A binder for this site on the molybdopterin-guanine dinucleotide biosynthesis protein MobA, from Rhizobium, has to deal with mixed chemistry. Aliphatic side chains on the target's helices and a neighbouring strand lie among amide, hydroxyl and carboxylate groups, so the problem is to cover the greasy surface without stranding polar groups away from water. All structures and binding outcomes here were computed, not measured.

The target sequence: MLGQSIATEDIKPIVAIVLLAAGMATRMGPNGGHKLLAEFDGMPLVRRSALAASNSHAESVIVVVGHRQDDIRKALSDLQLNIVANRDYASGMASSLVIGFASAEANGADGVLVMLADMPGVTSSDLNRLITAFQDGKGASIVRAVSQGKRGNPVILPRSLNNAVLRLKGDIGARYLIKASGLPVIEVEIGDAAQIDVDTPEAIIAAGGIPAES

The starting design, a 66-residue minibinder: MEYSLYEFHEALKRDLSDEEIEAVLRELIAQRGKEITRILATVFRARNPDQNEQADRIERIFRRLV

Predicted starting complex, target first:
Amino acid sequence: MLGQSIATEDIKPIVAIVLLAAGMATRMGPNGGHKLLAEFDGMPLVRRSALAASNSHAESVIVVVGHRQDDIRKALSDLQLNIVANRDYASGMASSLVIGFASAEANGADGVLVMLADMPGVTSSDLNRLITAFQDGKGASIVRAVSQGKRGNPVILPRSLNNAVLRLKGDIGARYLIKASGLPVIEVEIGDAAQIDVDTPEAIIAAGGIPAES
Amino acid sequence: MEYSLYEFHEALKRDLSDEEIEAVLRELIAQRGKEITRILATVFRARNPDQNEQADRIERIFRRLV
Repeated sequence: MLGQSIATEDIKPIVAIVLLAAGMATRMGPNGGHKLLAEFDGMPLVRRSALAASNSHAESVIVVVGHRQDDIRKALSDLQLNIVANRDYASGMASSLVIGFASAEANGADGVLVMLADMPGVTSSDLNRLITAFQDGKGASIVRAVSQGKRGNPVILPRSLNNAVLRLKGDIGARYLIKASGLPVIEVEIGDAAQIDVDTPEAIIAAGGIPAES
Repeated sequence: MEYSLYEFHEALKRDLSDEEIEAVLRELIAQRGKEITRILATVFRARNPDQNEQADRIERIFRRLV
């Protein structure tokens, strides 16, 4: 009776990470350096974020670049990543999500983990807890990182939302779709990493970073 | 059943004639629209850095359709 299983083994949903790294960082001020080139533990923040993604259980990592993309690409040059340019980055967040989700769908992903490159506390272990929750839910639910129940990032959106993402415009991001979708949301506690992003030189310093020069 | 962007992307990787590329792009435009088709052309170049000639052909043919 070795072959007497009740069902065939379920295939685990494939998760791609979309690392959003295209934004202009306008809250750094006119003379501020690029926030994603600020150094944390001796490396640029964008590289720290990309390494966390690359070392996770995600099937692939798609980095969406835009503002100062040559500097960003240089910081990532030796990593095995899919880097895609968004020439329309000034139009808002939606254009980067659209490119990332189209790339993830082209790669056969069943879900997209949306990761913001400016969140220095998010680790591969945190990403893996989100991915595991998504796979345990059979890829049918949204997964959201939380800190003490407060909504945060990253999030995983199932493939069933791809068409809705691909129609987004302007500054609309994943939070809008989570609210509008009606899908179940699985919350995963990852601590303060879910809430801490760096948008200003002061926030970079407070998070233990060294701001880059302009 | 409509084709996924994965299926369109895999089709475009094949050794296709210009007419076949055009047929794939017309179907993609019909199913997903011109903006998503433009984005897939960008995605193709990024994901297939060893196929720059194919990426150029895809972009050239897409420009004729829009």

In the starting model, the binder's helix 1 laid L5 against target A102, E105 and A106, Y6 against A106, N107 and G108, and H9 against A106, with backbone hydrogen bonds from L5 and Y6 to target E105. R32 on helix 2 formed a salt bridge with that same glutamate. Along helix 3, binder I36, I39 and V43 met target L166, I99 and S103 respectively, while binder R47 reached target N107.

The first step, R47N in helix 3, scored far above the starting design. The arginine had rested on target N107 and hydrogen-bonded to it, whereas the asparagine hydrogen-bonded to target N82, S103 and N107. A short amide can both donate and accept, which probably suited this polar cluster better than a long side chain that only donates. Elsewhere, binder H9 gained a hydrogen bond to the backbone of target A106, and binder L5 lost contact with that alanine. This became the working design.

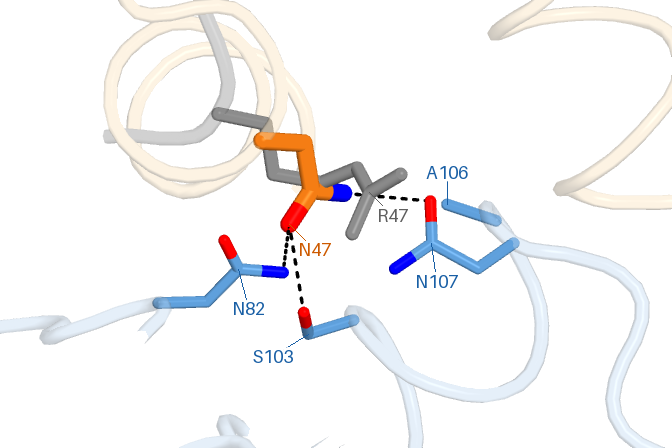
R47N, with the old side chain in gray, the new one in orange, and target N82, S103, A106 and N107 in blue. The close-ups each come from a single predicted structure, whose polar contacts are dashed; only those that persist from model to model count as bonds in the text.

With V43E, a turn earlier on helix 3, the modelled interface deteriorated sharply. Valine had sat against target S103, and the glutamate variant could not be placed reliably on the target. The cost of partly burying a charge is a plausible cause.

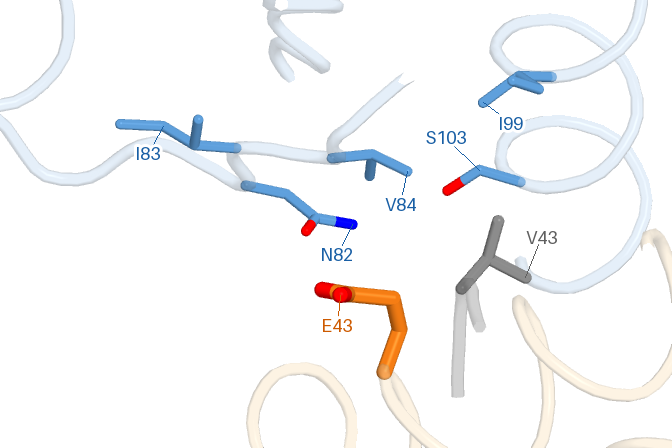
V43E beside target N82, I83, V84, I99 and S103.

Y6Q in helix 1 was expected to be a weaker binder than the working design. Glutamine still touched target A106 and G108 but lost the tyrosine's contact with N107, suggesting that a broad ring covered the end of this target helix better than a flexible amide.

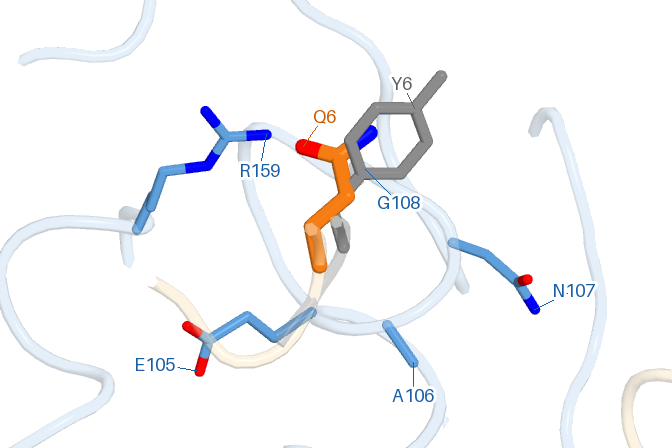
Y6Q with target E105, A106, N107, G108 and R159.

Pairing L5V in helix 1 with V43S in helix 3 gave a variant that scored far below the working design. The leucine had contacted target A102 and E105, and the valine target S103. With both side chains smaller, no dependable binding arrangement emerged, and this step alone could not divide the blame.

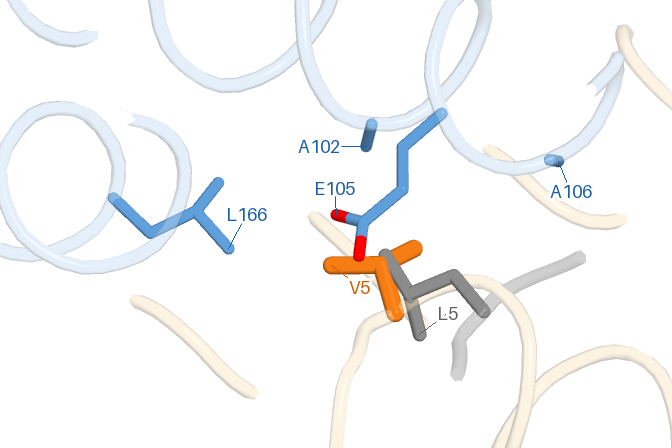
L5V, made together with V43S, near target A102, E105, A106 and L166.

The modelled interface deteriorated with I36T in helix 3. Isoleucine had leaned on target L166, but threonine made no consistent contact, presumably being too short and polar for a leucine partner. Farther along the helix, binder N47 also lost its hydrogen bond to target N82.

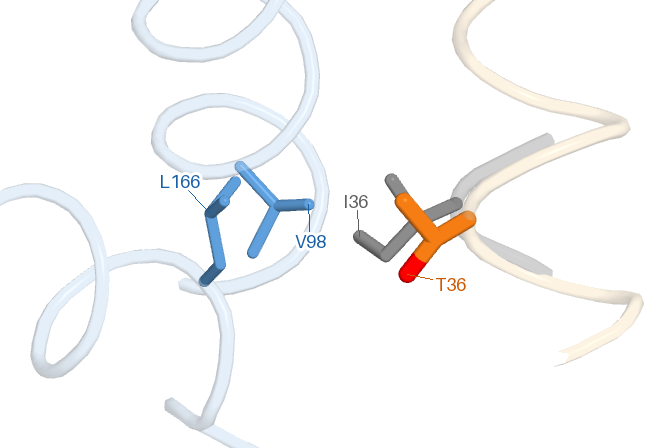
I36T alongside target V98 and L166.

V43T scored below the working design. The side chain's contact moved from target S103 to V84 on the strand. Threonine has nearly the shape of valine, with a hydroxyl replacing a methyl, so together with the glutamate and serine variants this suggested that position 43 preferred a nonpolar residue, even opposite a serine.

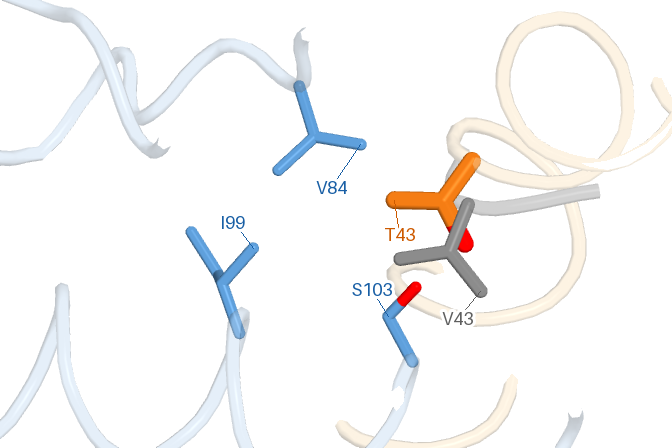
V43T among target V84, I99 and S103.

Next came L5V alone, which was expected to be a much weaker binder. Valine kept the backbone hydrogen bond and packing with target E105, but touched A106 in place of A102, and binder N47 lost its hydrogen bond to target N107. Shortening this leucine was therefore enough for a large loss without V43S, possibly because A102 was out of reach.

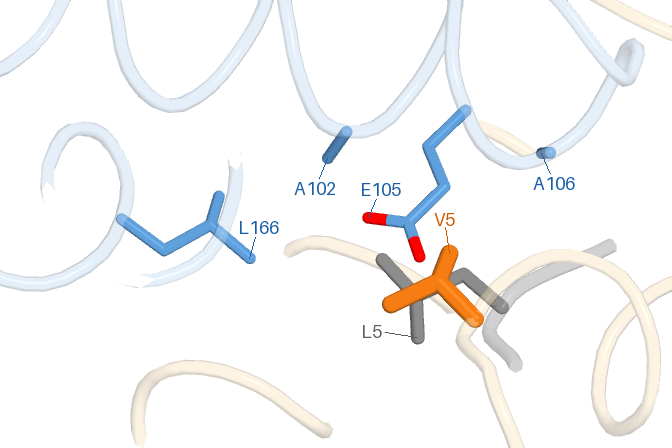
L5V on its own, with target A102, E105, A106 and L166.

When L5K in helix 1 was combined with A46P in helix 3, the modelled interface deteriorated badly. The binder sat differently on the target, and lysine held none of the leucine's contacts with target A102 and E105. Position 46 went from grazing target N82, I83 and V84 to grazing N107. Either a charge at a packing position or a proline in a helix could have been responsible.

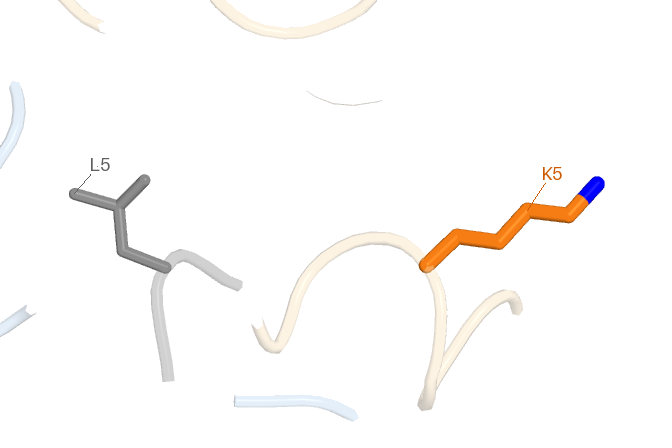
L5K, with the earlier binder superimposed on the variant and no target residue near enough to draw.

N47P scored far below the working design. The asparagine's hydrogen bonds to target N82, S103 and N107 disappeared, and proline found no lasting contact in exchange. It has neither a polar side chain nor a backbone NH, so it may also have distorted helix 3.

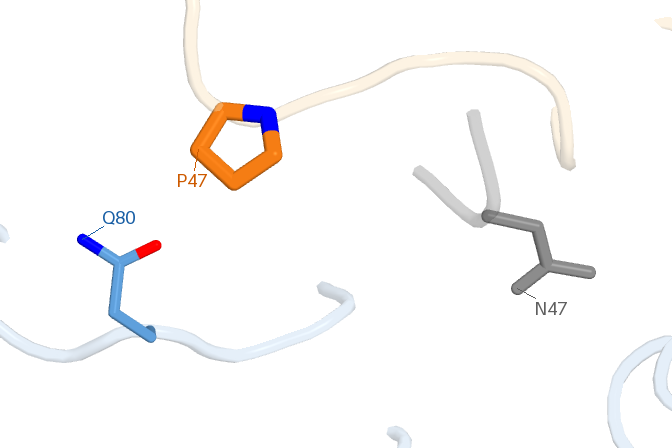
N47P and target Q80, with the earlier binder superimposed on the variant.

The mutation L5M was expected to give a much weaker binder. Like valine, methionine retained the backbone hydrogen bond and packing with target E105 while trading A102 for A106. Since methionine is long enough, reach alone seemed an insufficient explanation, and leucine's particular branched shape probably mattered for the fit against A102.

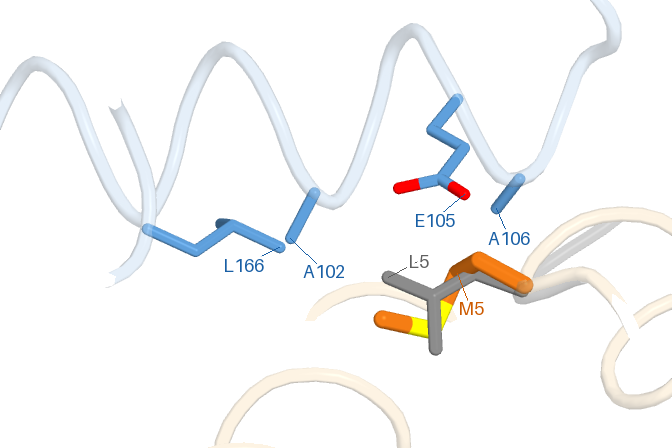
L5M next to target A102, E105, A106 and L166.

With A46S in helix 3, the modelled interface improved. Alanine had only brushed target N82, I83 and V84, whereas serine hydrogen-bonded to N82. The small hydroxyl apparently extended the polar network around binder N47 while adding little bulk. A46S joined R47N in the working design.

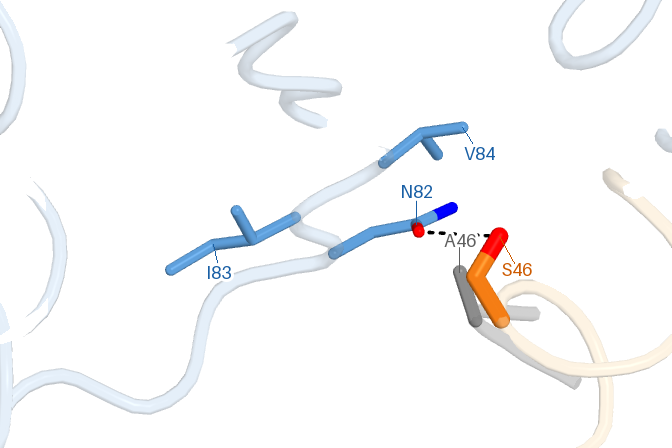
A46S beside target N82, I83 and V84.

E10W in helix 1 and R32T in helix 2, made together, scored far below the new working design. Both original residues were peripheral: binder E10 skimmed target A106, and R32 by now had only marginal contact with target E105, N163 and L166. The variant had no trustworthy placement on the target, a result those faint contacts did not explain.

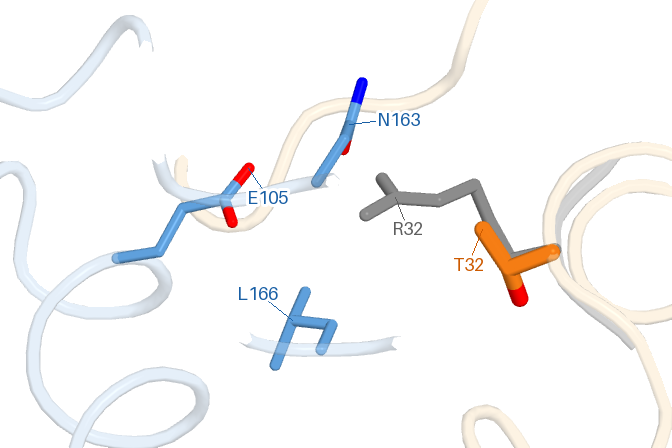
R32T, overlaid on the earlier design's pose, with target E105, N163 and L166.

A variant carrying E7D in helix 1 and R32K in helix 2 was expected to be a stronger binder. Position 7 had no persistent target contact before or after, and the lysine only brushed target N163, where arginine had also brushed E105 and L166. Both mutations conserved charge, and the contacts offered no clear reason for the gain or grounds for crediting either. Both were carried into the working design.

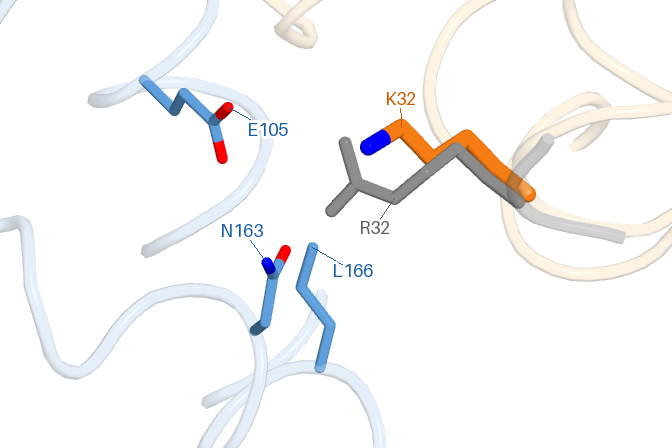
R32K near target E105, N163 and L166.

The modelled interface deteriorated severely under H9S in helix 1 plus K32L in helix 2. Histidine had lain against target A106 and hydrogen-bonded to its backbone, while lysine had scarcely reached target N163. No reliable complex was predicted for the variant. Serine may have been too short to replace the histidine, but removing the charge at position 32 could also have contributed.

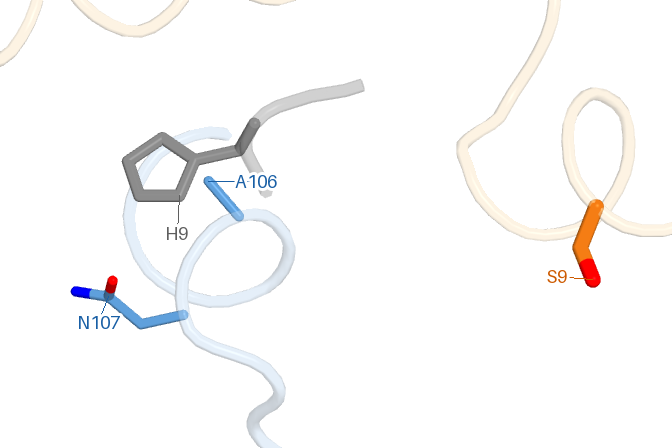
H9S, overlaid on the earlier design's pose, with target A106 and N107.

Y6F in helix 1 together with S46A in helix 3 scored below the working design. Phenylalanine kept the ring's contacts with target N107 and G108 and added target S5 and A106. Alanine, however, gave up the hydrogen bond to target N82, and binder N47 lost its bond to the backbone of target S103. Undoing the earlier A46S gain was a likely contributor, though the effect of Y6F alone remained unknown.

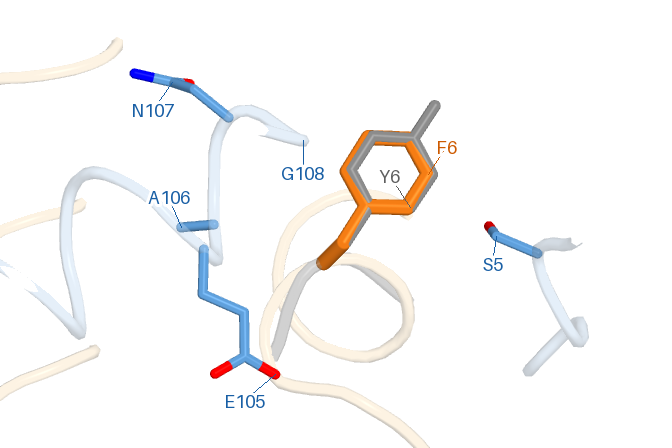
Y6F with target S5, E105, A106, N107 and G108.

The best design overall carried E7D, R32K, A46S and R47N. It scored far above the start, and its interface was predicted with confidence.

Its sequence: MEYSLYDFHEALKRDLSDEEIEAVLRELIAQKGKEITRILATVFRSNNPDQNEQADRIERIFRRLV

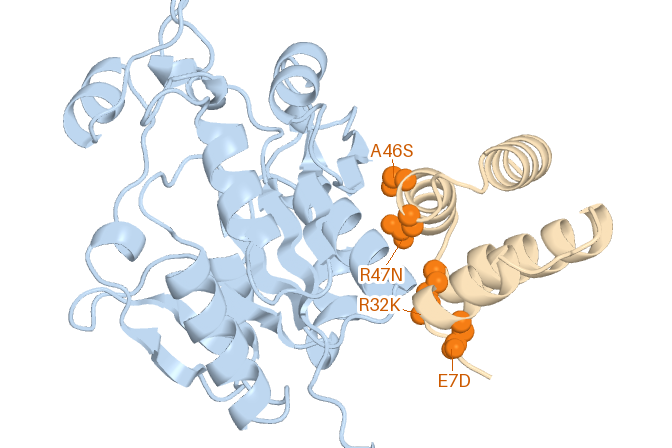
The whole final complex, with the target in pale blue, the binder in pale orange, and side chains that differ from the start as orange spheres.

For this target, the predictions favored short hydrogen-bonding side chains facing the polar cluster: asparagine at binder position 47 for target N82, S103 and N107, and serine at 46 for target N82. Beside these they favored closely fitted aliphatic residues, above all binder L5, which in the final model met target A102, E105 and L166, along with I36 on target L166 and V43 on target S103. Binder I39 covered target I99 but was never varied. An aromatic ring at binder position 6 suited target N107 and G108, and binder H9 held the backbone of target A106, although its contribution was never isolated.

The changes to avoid, by the same predictions, were polar or charged residues at 36 and 43, glutamine at 6, proline in the contacting stretch of helix 3, and even conservative replacements for L5. Keeping a positive charge at 32 also looked prudent, with the caveat that this position was only ever mutated alongside another.